# Side-chain swaps in a nanobody against a Caenorhabditis protein

A phenylalanine on one of the target's helices sits cupped by the nanobody's framework and CDRs, at one end of a largely hydrophobic site. The target is a peptidase M16 N-terminal domain-containing protein from Caenorhabditis, possibly just one domain of it. All structures and binding effects here are computed, and none has been tested experimentally.

Target sequence: MSTRPTGADYRAELQKAGLSEKCIDGLMNVGGTAYVNFEKDYGPSPNFQDAIEAVCKMFMENKKFIKTQSEEDQKKYAIHLENQKKKGEAYLID

Starting nanobody (VHH): DVQLVESGGGLVQPGGSLRLSCAASGFSEKPNLLGWFRQAPGKEREFIGAIIDFLDYTYYADSEQGRFTISRDNSKNTLYLQMNSLRPEDTAVYYCAKAEPDPSADDVDIYYTYWGQGTLVTVSS

Modelled complex:
């Protein structure tokens, strides 16, 4: 049985990026829609490639949504994505 | 570089339990797609299940029978596979995998897949 997304960590990361609450709500909606569509599109037992495709589609919808937002939010989102790329070092478990 | 290191494998009797860990390092962003696979001797690699981290969504292969649970520690970059009611046919090398789509690319078809070296689970009397 899969768990439904809580979104708490994702929302917190977007808030730290300085995005407006309206923009954050929209991105959260894209994520929630991706969750619902994943179950509908791939059924109860998707393979790993299906999940990759679904995540790629979700990011495409994020890009479409962000283009509708303020220039300030678009700039902050772009910076947020760059900062995520720069988090290349991981935290290892002792 | 992204590295994945599995641990927790070993010898266990039928009916036993094991928890496998996958420590991930070098990943560059959220969201992450993390999964577990296994490969028994003489067989093809088999998908077990995955978690889409930013959705907190976990799903399993159709062949899975409810004995395995995938979880993640939110405060750590570690993926877990809890295996219960183990049977001799669960004997395999278990691998974790990560898929990393590039969320900033104009073409979101670009992604990278990373694999660990595996951890051996042997279920035998």
């Amino acid at each position: 049985m899969s768990t439904r997304p809580t979104g708490a960590d994702y929302r917190a990361e977007l808030q730290k990026a300085g995005l407006s609450e309206k923009c954050i709500d929209g991105l959260m909606n894209v994520g929630g829609t991706a969750y619902v569509n994943f179950e509908k599109d791939y059924g109860p037992s998707p393979n790993f490639q299906d999940a990759i495709e679904a995540v790629c589609k979700m990011f495409m919808e994020n890009k479409k949504f962000i283009k509708t937002q303020s220039e300030e939010d678009q700039k902050k989102y772009a910076i947020h994505l760059e900062n995520q790329k720069k988090k290349g070092e991981a935290y290892l478990i002792d | 570089d992204v590295q994945l290191v599995e641990s927790g494998g070993g010898l266990v009797q039928p009916g036993g339990s094991l928890r496998l860990s996958c420590a991930a390092s070098g990943f560059s962003e959220k969201p992450n797609l993390l999964g577990w696979f296994r490969q028994a001797p003489g067989k093809e690699r088999e998908f077990i299940g995955a978690i889409i981290d930013f959705l907190d969504y976990t799903y399993y292969a159709d062949s899975e029978q409810g004995r395995f649970t995938i979880s993640r520690d939110n405060s750590k970059n570690t993926l877990y596979l809890q295996m219960n009611s183990l049977r001799p046919e669960d004997t395999a090398v278990y691998y974790c995998a990560k898929a990393e789509p590039d969320p900033s690319a104009d073409d979101v078809d670009i992604y990278y897949t990373y694999w660990g070296q595996g951890t051996l689970v042997t279920v035998s009397s």

Numbering is sequential along each chain and follows no antibody scheme. The phenylalanine is target F48, surrounded by binder L33, F37, F47, A50 and A99. CDR2 covers target Y35, F38 and M58, while CDR3 runs across target C56 and F59 toward K63 and K85. Each mutant is built on and compared with the current lead, initially the starting design.

## L33Y+I52E

The L33Y+I52E variant is predicted to bind worse. Binder L33 rests on target F48, A51 and I52, and binder I52 on target F38. The mutant has no reliable pose, but crowding from tyrosine or a buried glutamate could explain the loss.

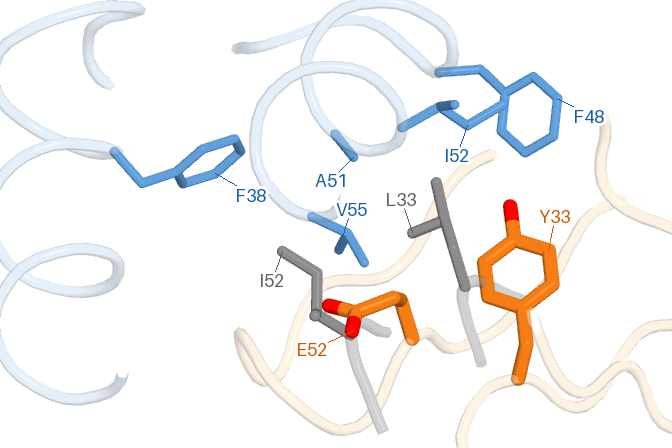
L33Y+I52E near target F38, F48, A51 and I52, with old side chains gray, new ones orange and target residues blue. Here and below, any dashes link polar atoms that lie close in one sampled model; the discussion ignores those that don't recur across predictions.

## S28D+Y59W

Given S28D+Y59W, the binder is expected to bind about as well. Binder position 28 in CDR1 is peripheral before and after. In CDR2, W59 keeps the tyrosine's packing against target F38, P46 and A51, while its hydrogen bond moves from the backbone of target N47 to P46. The shifted pose appears to accommodate the larger ring.

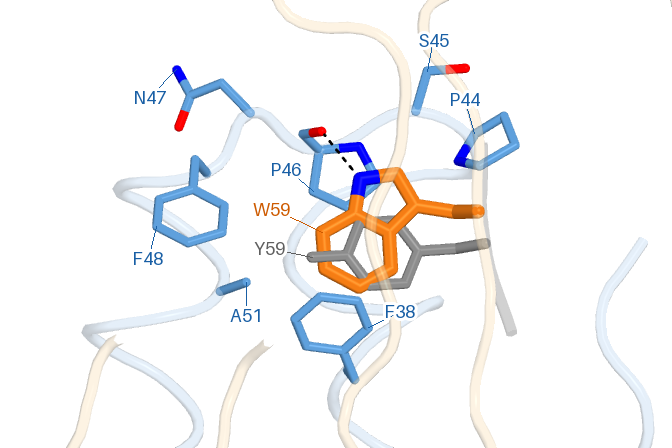
Y59W beside target F38, P46, N47 and A51.

## E29S+P101I

Following E29S+P101I, the binder is expected to bind about as tightly as the current lead. Binder position 29 only grazes the target either way. In CDR3, I101 keeps target V55 but gives up C56 and F59. The pose shifts and binder F54 picks up target F59, so gains may offset losses.

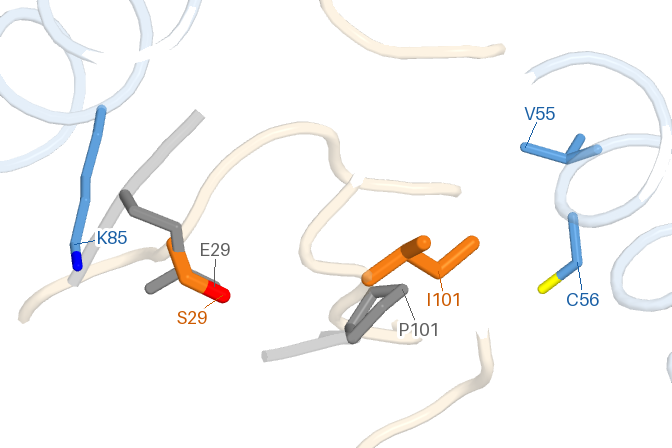
E29S+P101I near target V55, C56 and K85, with the old binder laid onto the new pose.

## S28M+F54N

Consider S28M+F54N, which is predicted to leave binding about the same. Binder M28 stays at the margin. In CDR2, the smaller N54 loses target V55 but retains M58, which binder L55 now also reaches, perhaps compensating for the missing ring.

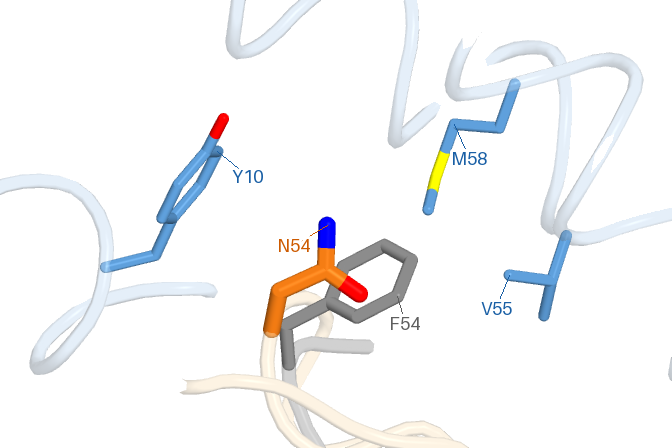
F54N beside target Y10, V55 and M58.

## L55V+S104I

Predicted affinity after L55V+S104I stands below that of the current lead. Binder L55 lies against target G31 and Y35, and binder S104 hydrogen-bonds to target K85. Valine has less reach and isoleucine lacks a hydroxyl, so either could hurt, though the mutant cannot be placed with confidence.

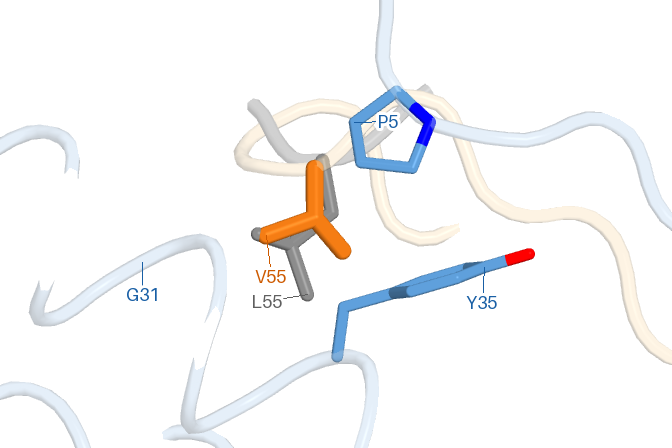
L55V laid onto the earlier pose, near target P5, G31 and Y35.

## G26V+V108D

The G26V+V108D variant is predicted to bind worse. Binder G26 has no lasting target contact, whereas V108 sits on target C56 and M60. The new pose is uncertain, but aspartate is plausibly a poor partner for those nonpolar side chains.

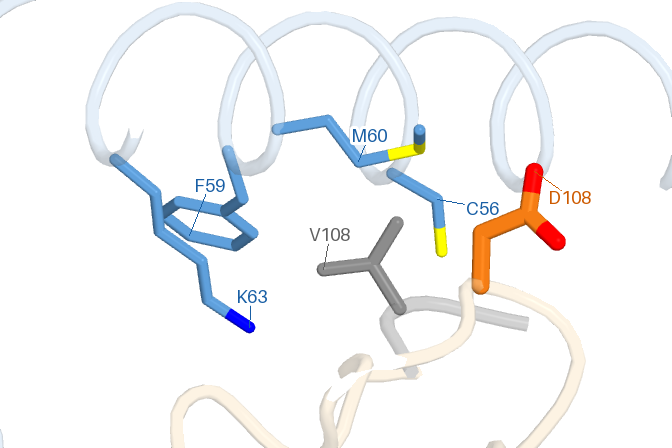
V108D near target C56, F59, M60 and K63.

## S104D+I110D

Given S104D+I110D, the binder is expected to bind far better. In CDR3, position 104 trades its hydrogen bond to target K85 for a salt bridge with K63 and packing against L81. Binder position 110, previously out of contact, only brushes target C56. As the pose shifts, binder V108 gains target E53 and K57. The salt bridge is an attractive explanation, although neither swap is tested alone. This mutant becomes the current lead.

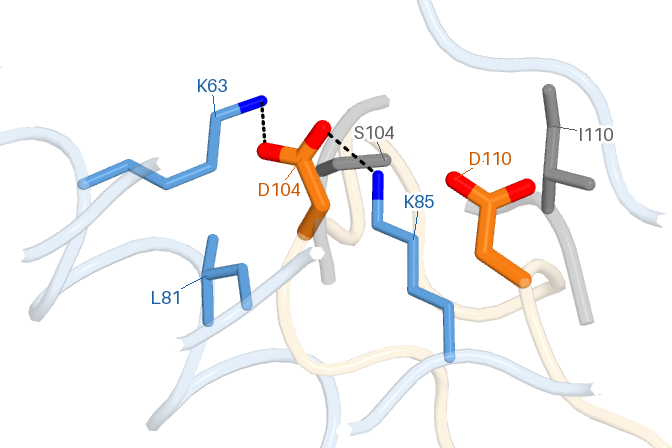
S104D+I110D with target K63, L81 and K85.

## K30D+A99L

Consider K30D+A99L, which is expected to worsen binding. Binder K30 hardly meets the target, while D30 hydrogen-bonds to target H80 but approaches E13. The shifted pose also puts binder E29 near target D9, suggesting repulsion between acids. Binder L99 keeps alanine's partners, target F48 and I52, though its bulk may contribute to the shift.

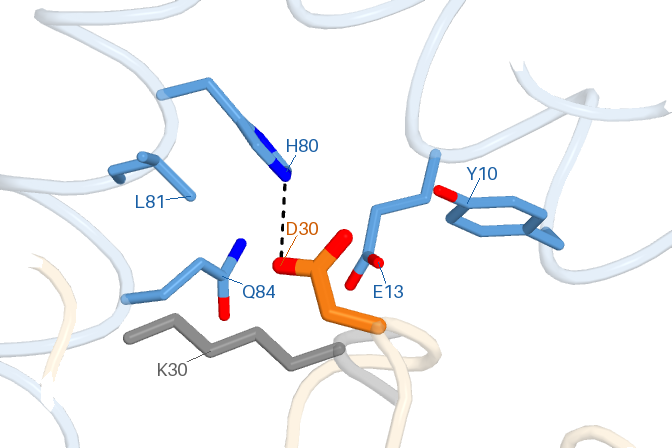
K30D near target E13 and H80, with the old binder laid onto the new pose.

## D107S+Y112K

Computed affinity after D107S+Y112K stands above that of the current lead. In CDR3, position 107 still skims target C56 and M60, and 112 has no stable contact either way. Binder D56 gains packing against target R4, but the contacts do not clearly explain the improvement. Both swaps are carried forward.

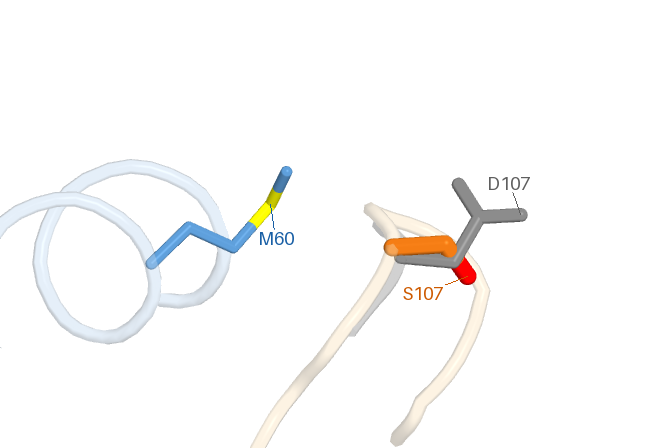
D107S beside target M60.

## Y57R+A105V

The Y57R+A105V variant is predicted to bind far worse. Binder R57 keeps target F38 and turns a hydrogen bond with E39 into a salt bridge, but leaves Y35. Binder V105 presses on target C56, F59 and M60, which alanine only grazes, and gains a backbone hydrogen bond to target K63 as binder D104 loses its own. The added contacts apparently cannot repay these disturbances.

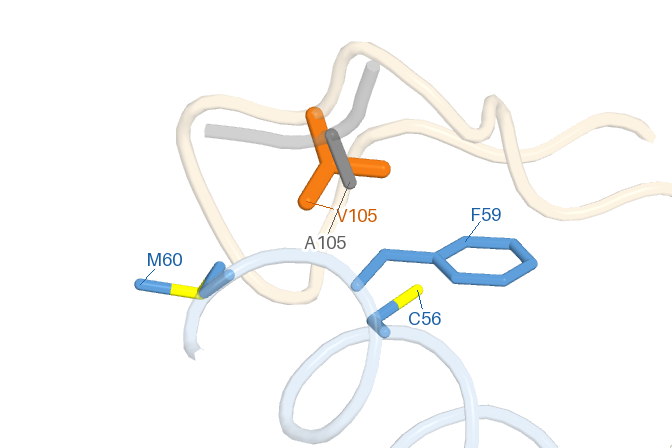
A105V against target C56, F59 and M60.

## G35R+Y111K

Given G35R+Y111K, the binder is predicted to bind far worse. Binder G35 lies at the edge of target F48, and binder Y111 hydrogen-bonds to target Q49 while covering I52 and C56. No dependable pose emerges, but both swaps would bring long, charged side chains to a hydrophobic surface.

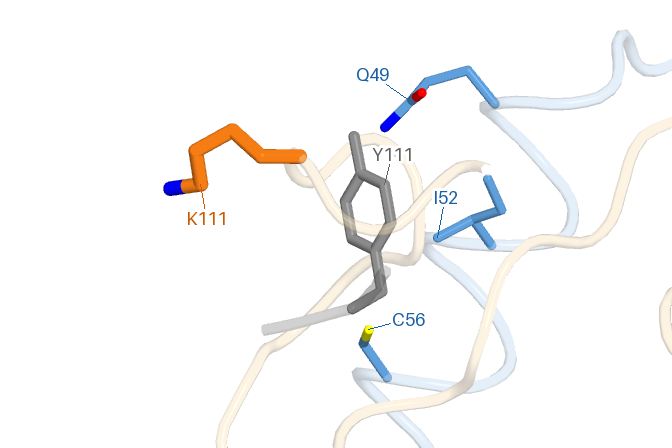
Y111K laid onto the earlier pose, near target Q49, I52 and C56.

## D106Y+V108W

Following D106Y+V108W, the binder is expected to bind far less tightly. Binder position 106 loses its salt bridge with target K63, and tyrosine finds no steady partner. Binder W108 keeps target C56 but loses E53 and K57. Both the missing charge and the added bulk may unsettle CDR3.

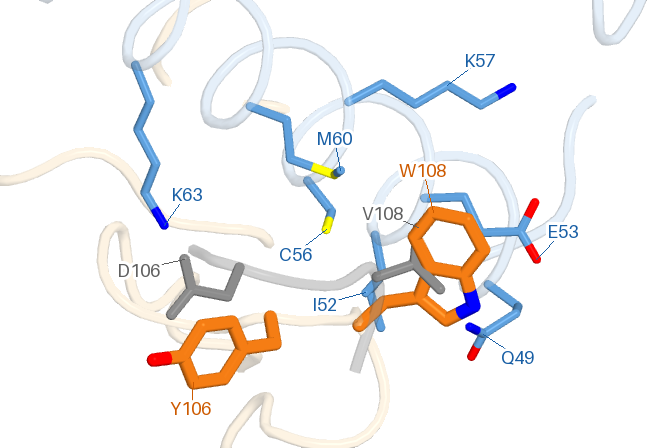
D106Y+V108W near target E53, C56, K57 and K63.

## Y59W+D106I

Consider Y59W+D106I, which is predicted to worsen binding greatly. Binder W59 gains target F38 but loses the hydrogen bond to the N47 backbone, and binder I106 cannot pair with target K63. Y59W is tolerated alongside S28D, so suspicion falls on losing D106, although that comparison involves an earlier lead.

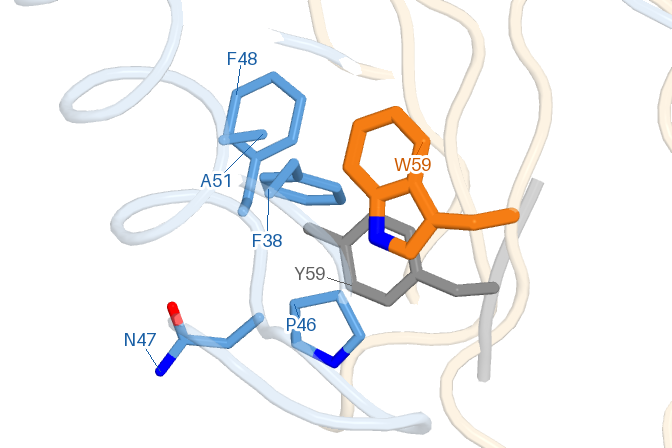
Y59W among target F38, P46, N47 and A51.

## A97D+S107I

Modelled affinity after A97D+S107I stands below that of the current lead. Binder A97 nestles against target F48, whereas D97 scarcely reaches it, perhaps because a carboxylate is costly to bury there. Binder position 107 remains marginal to target C56 and M60, though neighbouring V108 loses its contact with C56.

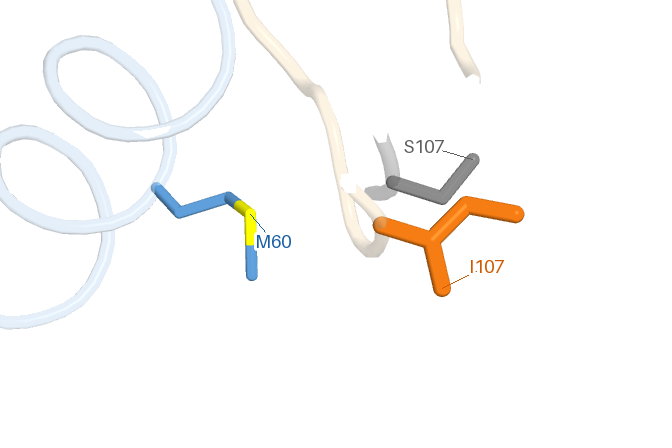
S107I beside target M60.

## D56N+Y59F

The D56N+Y59F variant is predicted to bind about as well. Binder N56 gives up a salt bridge with target R4. Binder F59 loses the hydrogen bond to target N47 but keeps the ring's packing and adds target F38. Neither polar contact appears essential.

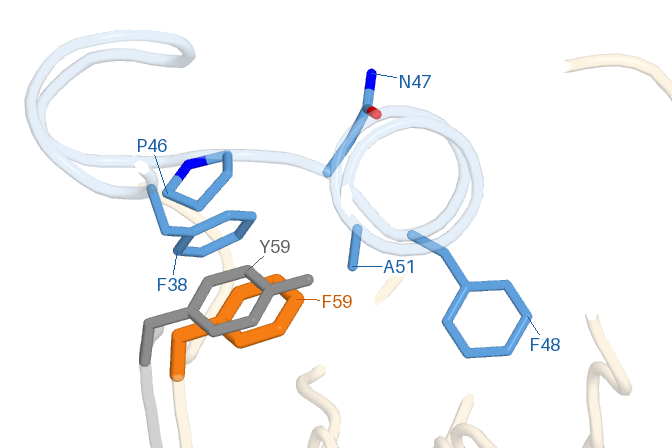
Y59F beside target F38, P46, N47 and A51.

## L55W+P101I

Given L55W+P101I, the binder is predicted to bind better. Where binder L55 meets only target Y35, W55 also spreads over target P5, A34, F38, V55 and M58. Binder I101 keeps target V55 and exchanges F59 for I52 and C56. The broad indole is a plausible contributor, since P101I brings no gain alongside E29S, but neither swap is isolated. Both join the current lead.

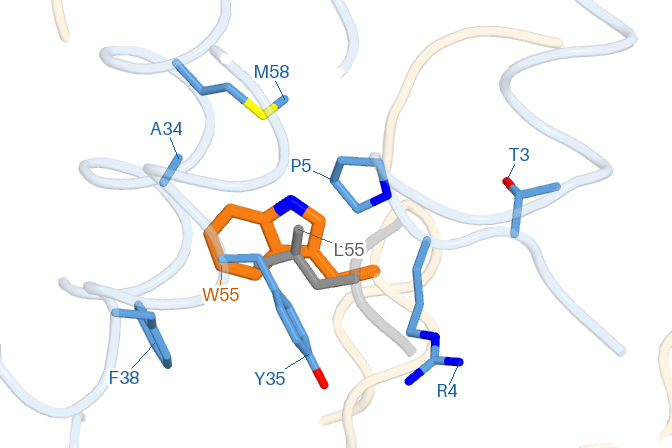
L55W among target P5, A34, Y35, F38 and M58.

## D56T+A105V

Following D56T+A105V, the binder is expected to bind less tightly. Binder T56 loses contact with target S2. Binder V105 adds packing against target F59 and M60, yet D104 again loses its backbone hydrogen bond to target K63. The recurrence suggests that valine disturbs this turn of CDR3.

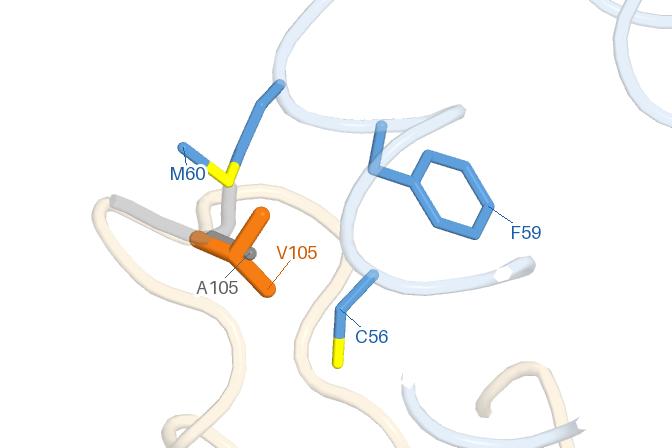
A105V beside target C56, F59 and M60.

## W55V+A99M

Consider W55V+A99M, which is predicted to weaken binding sharply. No trustworthy pose is available. Valine probably cannot span binder W55's patch around target Y35 and M58, and methionine may overfill binder A99's space against target F48 and I52.

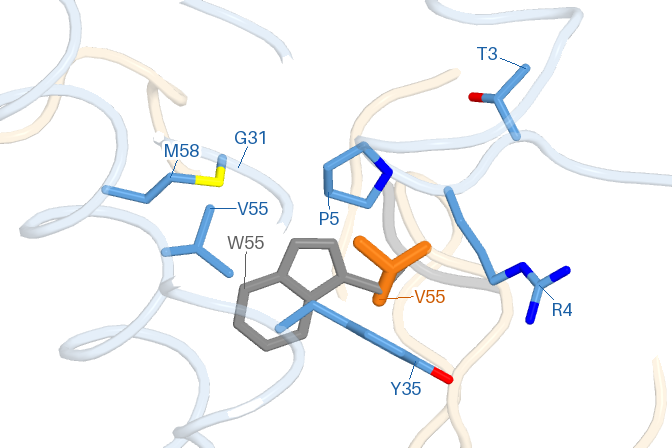
W55V laid onto the earlier pose, near target P5, Y35, V55 and M58.

## D56N+Y57N

Predicted affinity after D56N+Y57N stands roughly level with that of the current lead. Binder N56 leaves target S2, while binder N57 loses target F38 but stays against Y35 and hydrogen-bonds to it. Binder W55 gains a hydrogen bond to the backbone of target G31, possibly compensating. The current lead is retained.

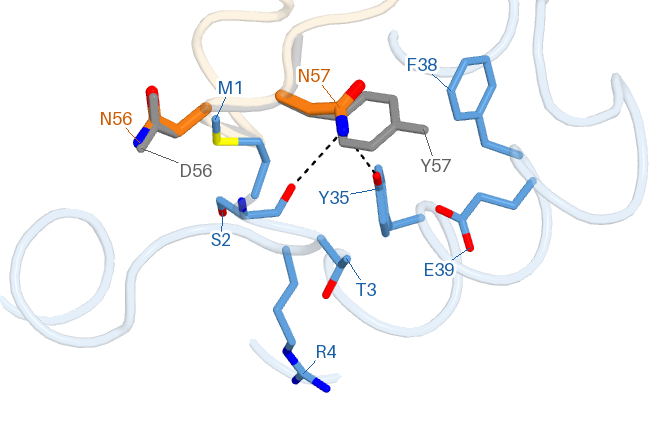
D56N+Y57N near target S2, Y35, F38 and E39.

## What this target wants from a binder

The best design carries L55W+P101I+S104D+D107S+I110D+Y112K. Its interface is confidently modelled, and it is predicted to bind far better than the start.

Final sequence: DVQLVESGGGLVQPGGSLRLSCAASGFSEKPNLLGWFRQAPGKEREFIGAIIDFWDYTYYADSEQGRFTISRDNSKNTLYLQMNSLRPEDTAVYYCAKAEIDPDADSVDDYKTYWGQGTLVTVSS

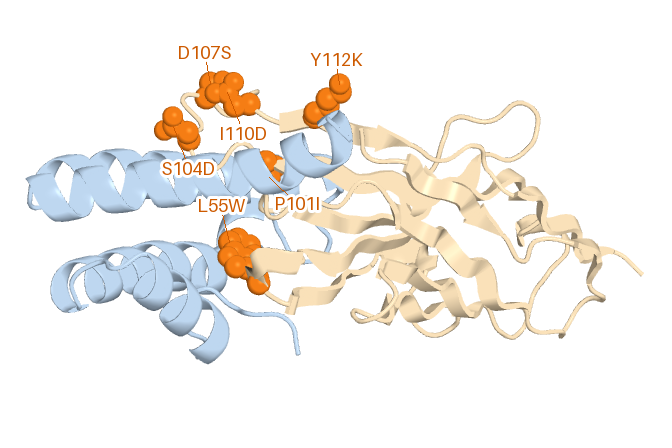
The final complex, with the target pale blue, the binder pale orange and side chains that differ from the start as orange spheres.

The predictions favor a nonpolar cradle for target F48, formed by binder L33, F37 and F47 with small residues at 50, 97 and 99. Further along the hydrophobic face, they favor a broad aromatic at binder 55, a nonpolar residue at 101, compact V108, and Y111 over target I52 and C56. Near target K63, they favor acids at binder 104 and 106 with alanine between them.

Binder 59 accepts phenylalanine as well as tyrosine, and 56 and 57 tolerate asparagine. The predictions argue against charge or extra bulk around target F48, acid at binder 30, valine at 55 or 105, and losing the aspartate at 106. Because every mutant pairs its swaps, these preferences for individual positions remain inferences.